Side-chain preferences of a minibinder against a DUF2164 protein

The surface covered by this 87-residue minibinder was a mostly helical face of a bacterial DUF2164 domain-containing protein, where phenylalanines, isoleucines and a tyrosine lay between charged side chains. The binder's first two helices supplied most of the contacts. The structures and binding effects described here may be plausible, but all were computed and none measured.

Target sequence: MSGLKRAWDILSDEQRQVALDDIIAFFYEKRDEKIGVIAANEILDFFLQSGGKYCYKKGVDDAKKILKQRYEDLEVDLDLLWNAK

Starting binder: MNLKELQEFLRKGIEIAESFAEKYGERSGIDVLYFALYPAAEMINPEYGDVSAEEVMEVADEIEELERKGASLDDVIELIEERFGLN

The predicted pose of the binder on its target:
Amino acid sequence: MSGLKRAWDILSDEQRQVALDDIIAFFYEKRDEKIGVIAANEILDFFLQSGGKYCYKKGVDDAKKILKQRYEDLEVDLDLLWNAK
Amino acid sequence: MNLKELQEFLRKGIEIAESFAEKYGERSGIDVLYFALYPAAEMINPEYGDVSAEEVMEVADEIEELERKGASLDDVIELIEERFGLN
Repeated sequence: MSGLKRAWDILSDEQRQVALDDIIAFFYEKRDEKIGVIAANEILDFFLQSGGKYCYKKGVDDAKKILKQRYEDLEVDLDLLWNAK
Repeated sequence: MNLKELQEFLRKGIEIAESFAEKYGERSGIDVLYFALYPAAEMINPEYGDVSAEEVMEVADEIEELERKGASLDDVIELIEERFGLN
């Protein structure tokens, strides 16, 4: 077992396996190439270690957009209560 | 992700690509850079206006063209460094 630090490794074993399968599929589909599991693990670690915070920031931004839309929808619903028939 | 953050991400990608080339061969190094552009494009926030996902994905196409011409990993690295202004 490699002893790499887990601070940036937030995936469960199951989630990690799905991600590895997706990476392997990516290279098969986009590069017509079958990469090994060891190389796929190193690529995943690169993304988690170096790219994960940007993915997290994007996710937070997207969630904020959804919350804003739901607030607006809720305000419309409340206005309908004032005019309920 | 803005342009500065993209530059930081791609500099790290280049480090990994060079390591892969030593371990697995030059094509594997190019593979790392090709792969890195896809999540980078997904992470671009267009509201910053300093880089677009389209610009990032165009480089992925250019890597494929360079490979058809027999380009080396160094050629791919140079393309990325010039396109995004890495120092």

Each mutant was built on, and compared with, the best design so far, called the template. All mutations were in the binder.

1. Phe9Leu + Phe20Val was predicted to be strongly deleterious. In helix 1, Phe9 had rested against target Phe46, Ser50 and Gly51, and Phe20 against target Ala39, Glu42 and Ile43. The mutant could not be placed reliably on the target, so lost hydrophobic coverage was only a likely explanation.

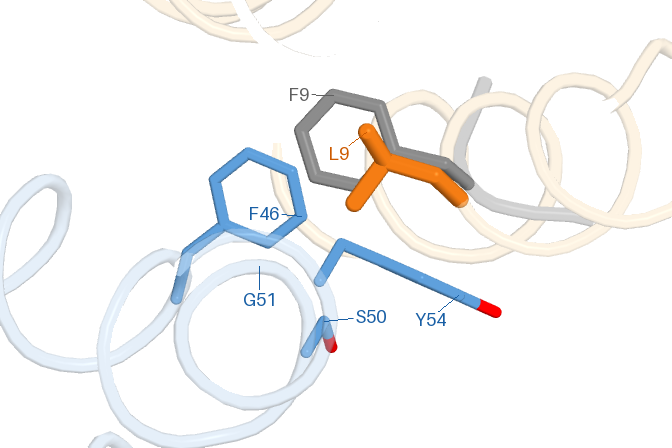
Phe9Leu, with the old side chain in gray, the new one in orange, and target Phe46, Ser50, Gly51 and Tyr54 in blue. In every panel, a dashed line is a polar contact in that particular model; the discussion ignores those that don't recur across predictions.

2. Asp31Ser was expected to enhance affinity and became the template. The aspartate in helix 2 had formed a salt bridge with target Arg31 but sat near the like charge of target Glu33. Serine hydrogen-bonded to both and stayed against target Phe27, while binder Ser28 gained a hydrogen bond to target Glu33. A small, neutral hydroxyl probably suited this mixed-charge patch better.

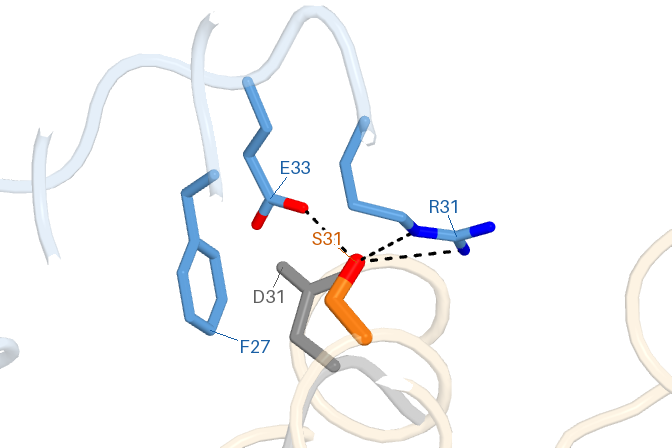
Asp31Ser beside target Phe27, Arg31 and Glu33.

3. Tyr38Phe was predicted to be neutral and was not kept. Either ring lay against target Phe26 from helix 2, suggesting that the hydroxyl added little.

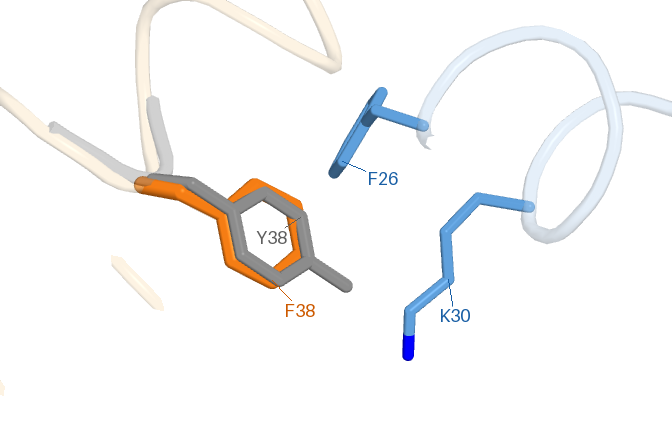
Tyr38Phe with target Phe26 and Lys30.

4. Glu47Asp + Glu67Phe was computed to be unfavorable. The shorter acid in the binder's loop kept its salt bridge to target Lys65 but lost the accompanying packing. In helix 3, Phe67 replaced a salt bridge to target Arg31 with simple contact. Either loss could have mattered.

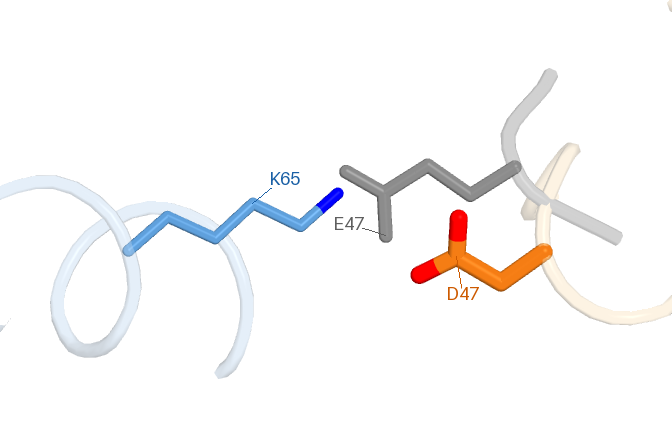
Glu47Asp next to target Lys65.

5. Gly13Ser + Ala36Met, predicted to be beneficial, was carried forward. Position 13 in helix 1 only grazed target Phe46 before and after, while position 36 in helix 2 stayed against that ring. Binder Phe9 gained contact with target Tyr54, although contacts between binder Lys12 and target Ser50, and binder Met43 and target Gly51, disappeared. Methionine may have filled space better, or serine may have steadied the helix.

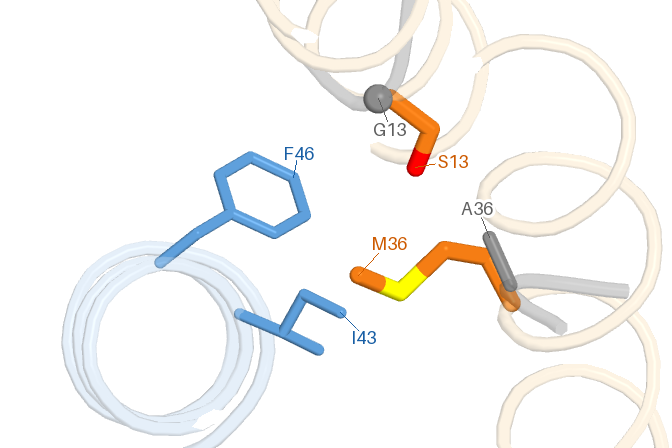
Ala36Met and Gly13Ser near target Ile43 and Phe46.

6. For Lys12Ser the prediction was neutral, and the template stayed. Serine preserved this helix 1 contact with target Phe46 and removed a positive charge near target Lys53, so that repulsion had apparently cost little.

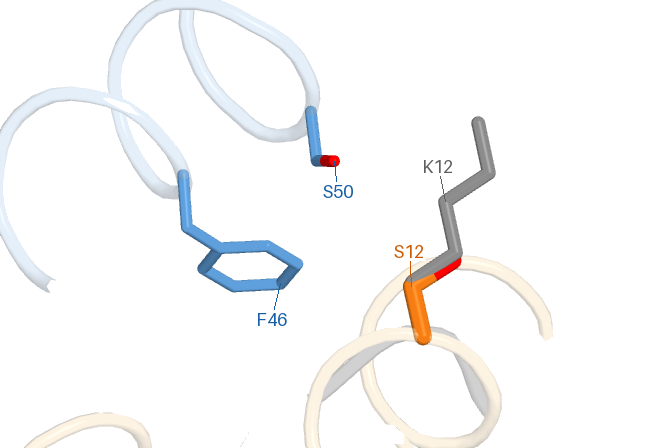
Lys12Ser with target Phe46 and Ser50.

7. Pro39Leu was expected to leave affinity about unchanged and was not adopted. Leucine met target Phe47 just as the helix 2 proline had, and its extra bulk found no new partner.

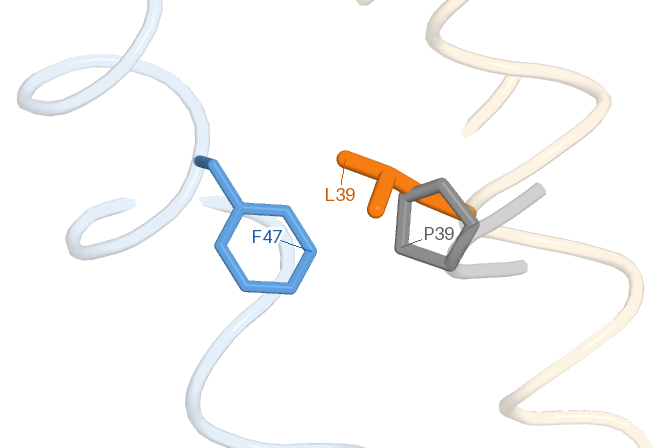
Pro39Leu beside target Phe47.

8. Arg27Pro + Met43Tyr was computed to be highly unfavorable. Proline in helix 2 gave up the arginine's hydrogen bond to the backbone of target Arg31 and hardly reached target Glu33. At the other end of that helix, tyrosine retained methionine's contacts with target Phe47 and Cys55 but lost target Tyr54. The two effects could not be separated.

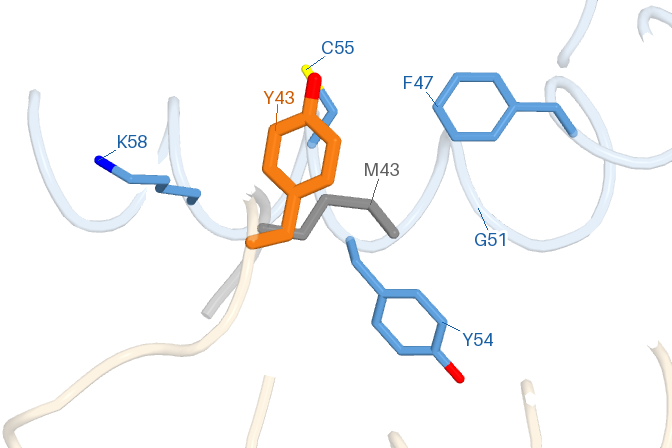
Met43Tyr among target Phe47, Gly51, Tyr54, Cys55 and Lys58.

9. Glu5Trp + Ser13Leu was expected to reduce affinity sharply. In helix 1, tryptophan stayed against target Tyr54 but gave up the salt bridge to target Lys57. Leu13 made fuller contact with target Phe46, yet binder Met1 lost target Tyr54 and binder Phe9 lost target Phe47. The missing charge pair, a shift caused by added bulk, or both may have been responsible.

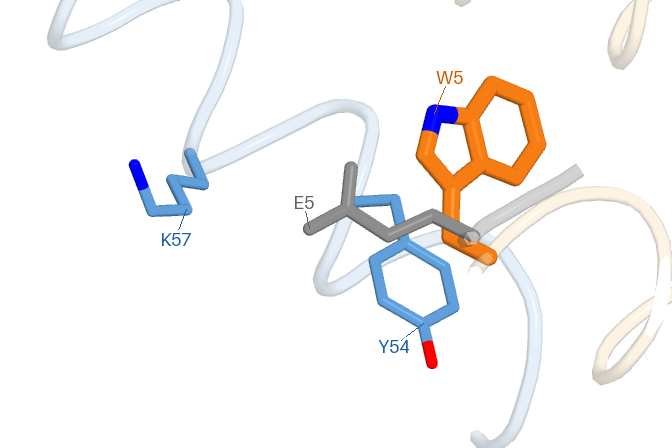
Glu5Trp with target Tyr54 and Lys57.

10. Phe35Tyr + Met43Gln was predicted to be severely deleterious. In helix 2, Tyr35 kept the phenylalanine's neighbors, target Ile23, Phe26, Phe27 and Ile43. Gln43 hydrogen-bonded to the backbone of target Gly51 and Cys55 but left target Phe47. Both mutations put polar groups in greasy surroundings, where the cost of shedding water probably outweighed the new bonds.

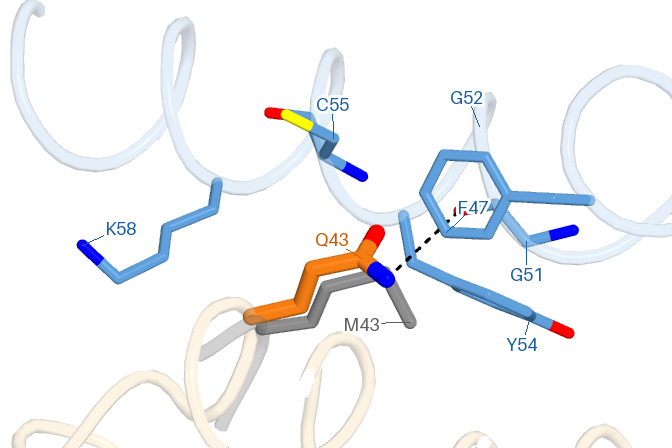
Met43Gln among target Phe47, Gly51, Tyr54 and Cys55.

11. Ile16Phe + Arg27Lys was computed to be favorable and became the template. Isoleucine in helix 1 had touched only target Phe46, whereas phenylalanine also reached target Glu42 and Ile43. Lysine kept the hydrogen bond to the backbone of target Arg31, no longer crowded that residue's charge, and met target Glu33. Broader packing and reduced repulsion were both plausible contributors.

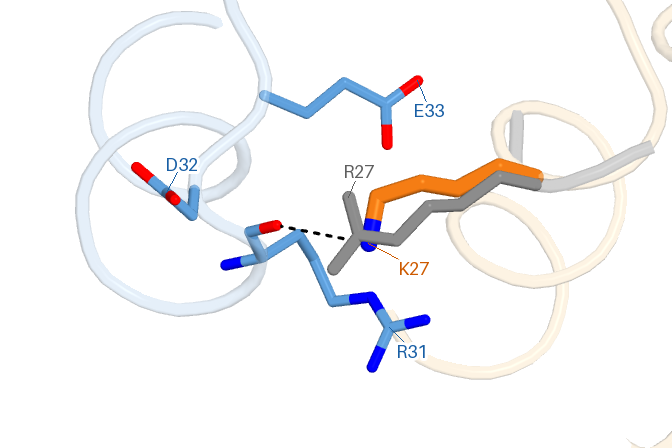
Arg27Lys near target Arg31, Asp32 and Glu33.

12. Met43Phe was expected to reduce affinity. The ring touched target Phe47, Tyr54 and Cys55, as methionine had, so the contacts did not explain the result. Perhaps a flexible, nonpolar chain fitted this site best.

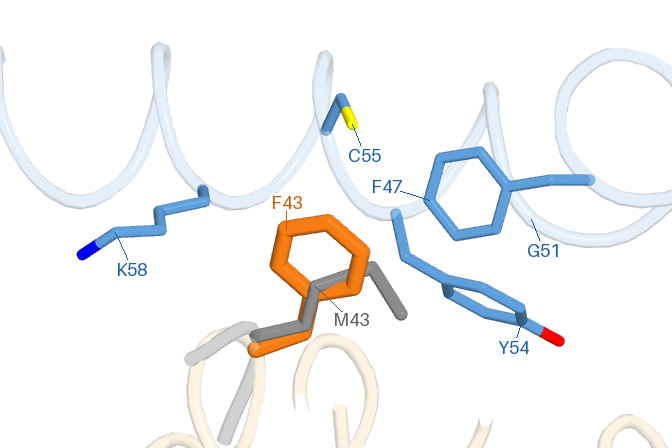
Met43Phe with target Phe47, Gly51, Tyr54, Cys55 and Lys58.

13. For Ser31Lys, the predicted effect was strongly deleterious. Lysine still lay against target Phe27 and Arg31, but it lost serine's hydrogen bonds to target Arg31 and Glu33 and set a positive charge beside the arginine. Binder Lys27 also lost its bond to the target backbone. Together with the earlier aspartate, this suggested that either charge met a repelling neighbor here.

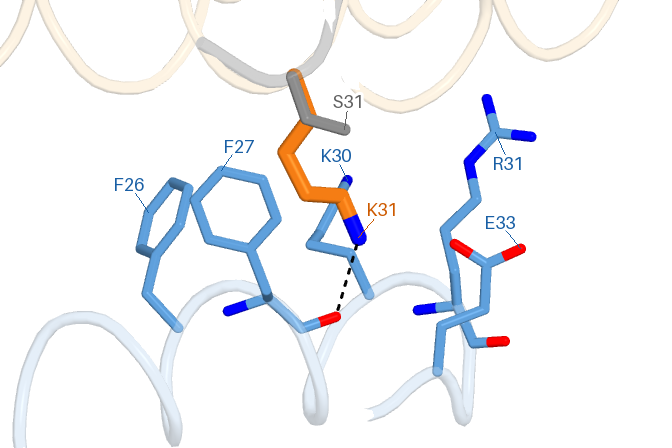
Ser31Lys among target Phe26, Phe27, Lys30, Arg31 and Glu33.

14. Phe9Leu + Ser31Phe was computed to be very unfavorable. Leu9 held on to target Ser50 but lost target Phe47, Gly51 and Tyr54. Phe31 added contacts with target Phe26 and Lys30 at the expense of serine's hydrogen bonds, and binder Phe35 lost target Ile23. The new packing apparently could not offset these losses.

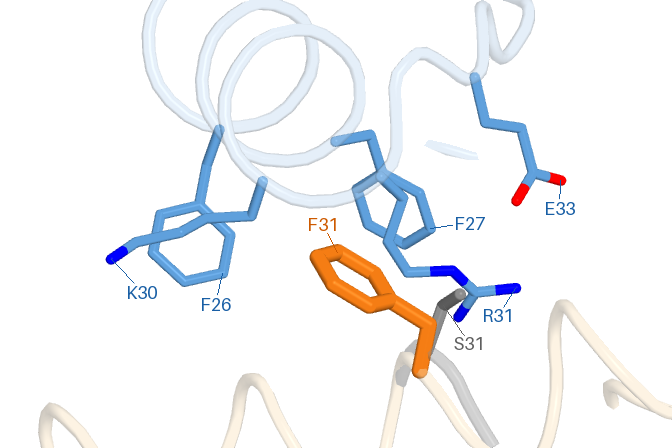
Ser31Phe beside target Phe26, Phe27, Lys30, Arg31 and Glu33.

15. Pro39Phe + Glu47Tyr was predicted to be deleterious. Phe39 extended from target Phe47 to Gly51 and Cys55, but binder Phe9 and Met43 both lost target Phe47, possibly through crowding. In the binder's loop, Tyr47 abandoned the salt bridge to target Lys65 and found no lasting partner.

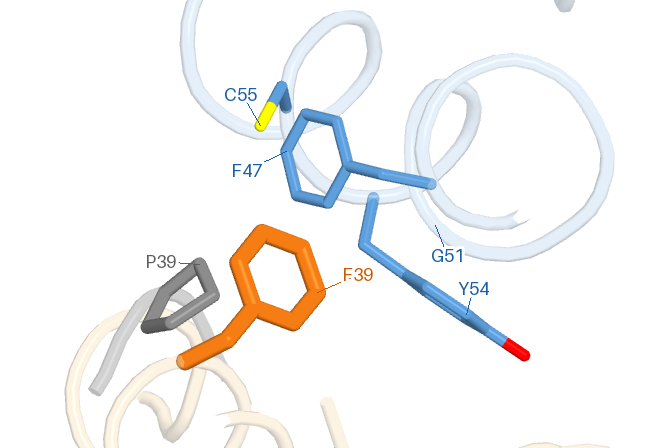
Pro39Phe with target Phe47, Gly51, Tyr54 and Cys55.

16. Ser13Ile + Val32Leu was computed to be neutral, leaving the template in place. Position 13 still touched target Phe46, and position 32 in helix 2 still touched target Ile43. Binder Phe9 gained target Phe46 and binder Met36 gained target Phe47, but the extra hydrophobic contact brought no evident net benefit.

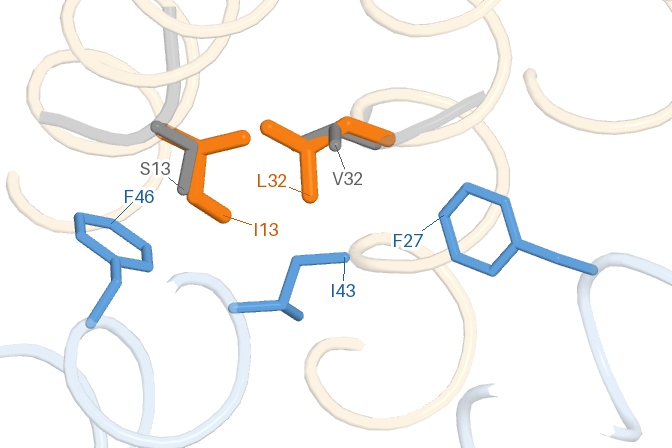
Val32Leu and Ser13Ile near target Phe27, Ile43 and Phe46.

17. Phe9Val + Ser13Leu was expected to reduce affinity greatly. Valine reached only target Tyr54, leaving target Phe47, Ser50 and Gly51, while Leu13 stayed on target Phe46. Because the mutant carrying Ile13 had been tolerated, loss of the ring seemed the likelier cause, though leucine could also have fitted poorly.

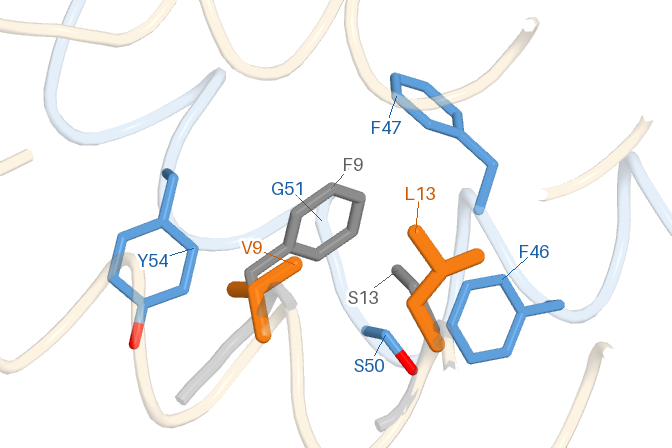
Phe9Val and Ser13Leu with target Phe46, Phe47, Ser50, Gly51 and Tyr54.

18. Phe20Glu + Val32Ala was predicted to be neutral and was not retained. Glu20 lost the ring's contacts with target Ala39 and Ile43 and sat near the like charge of target Glu42. Ala32 left target Ile43 and merely brushed target Phe27. The contacts did not account for this tolerance, although binder Phe16 may have covered enough of the same patch.

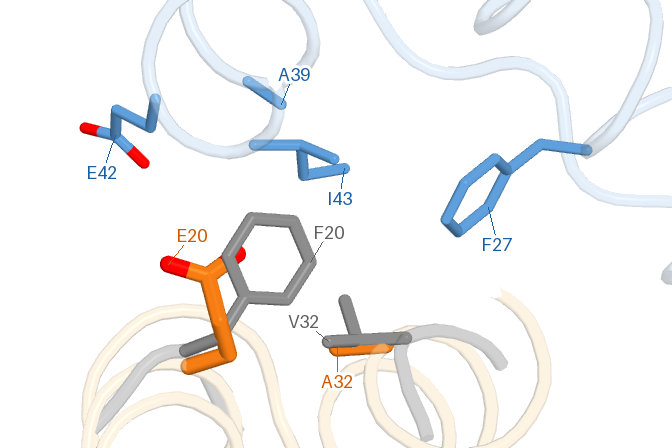
Phe20Glu and Val32Ala near target Phe27, Ala39, Glu42 and Ile43.

The best design overall was mutant 11, which carried Gly13Ser + Ile16Phe + Arg27Lys + Asp31Ser + Ala36Met. It was computed to be far more favorable than the start, and its interface was modelled with confidence.

Final binder: MNLKELQEFLRKSIEFAESFAEKYGEKSGISVLYFMLYPAAEMINPEYGDVSAEEVMEVADEIEELERKGASLDDVIELIEERFGLN

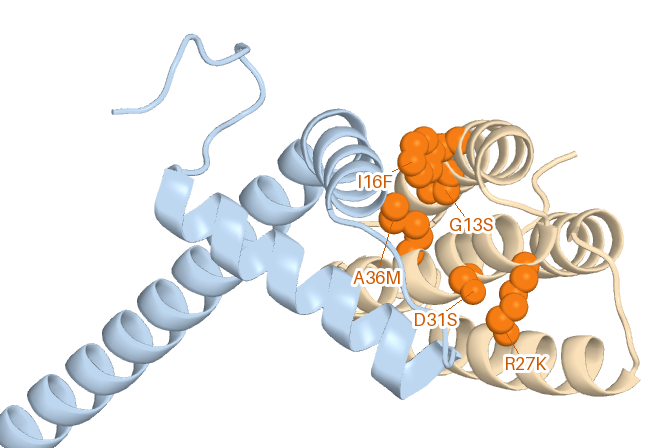
The final complex, with the target in pale blue, the binder in pale orange, and side chains that differ from the start as orange spheres.

Against this target, the predictions favored a broad hydrophobic center. Binder Phe9 spanned target Phe47 to Tyr54, binder Phe16 and Met36 covered target Phe46, and binder Phe35 sat among target Ile23, Phe26, Phe27 and Ile43. At binder position 43 they preferred flexible, nonpolar methionine. Around that center, they favored a small, uncharged hydrogen-bonding residue at binder position 31. The best design also had Lys27 bonded to the target backbone, and it paired binder Glu5, Glu47 and Glu67 with target Lys57, Lys65 and Arg31, respectively.

In the binder, the predictions argued most directly against a charge at position 31 and phenylalanine at 43, since single mutations isolated those effects. Paired mutations suggested also avoiding a smaller side chain at 9, leucine at 13, proline at 27, a ring at 31 or 39, polar groups at 35 or 43, and loss of those salt bridges. Positions 12, 20, 32 and 38 appeared more forgiving, as did leucine at 39.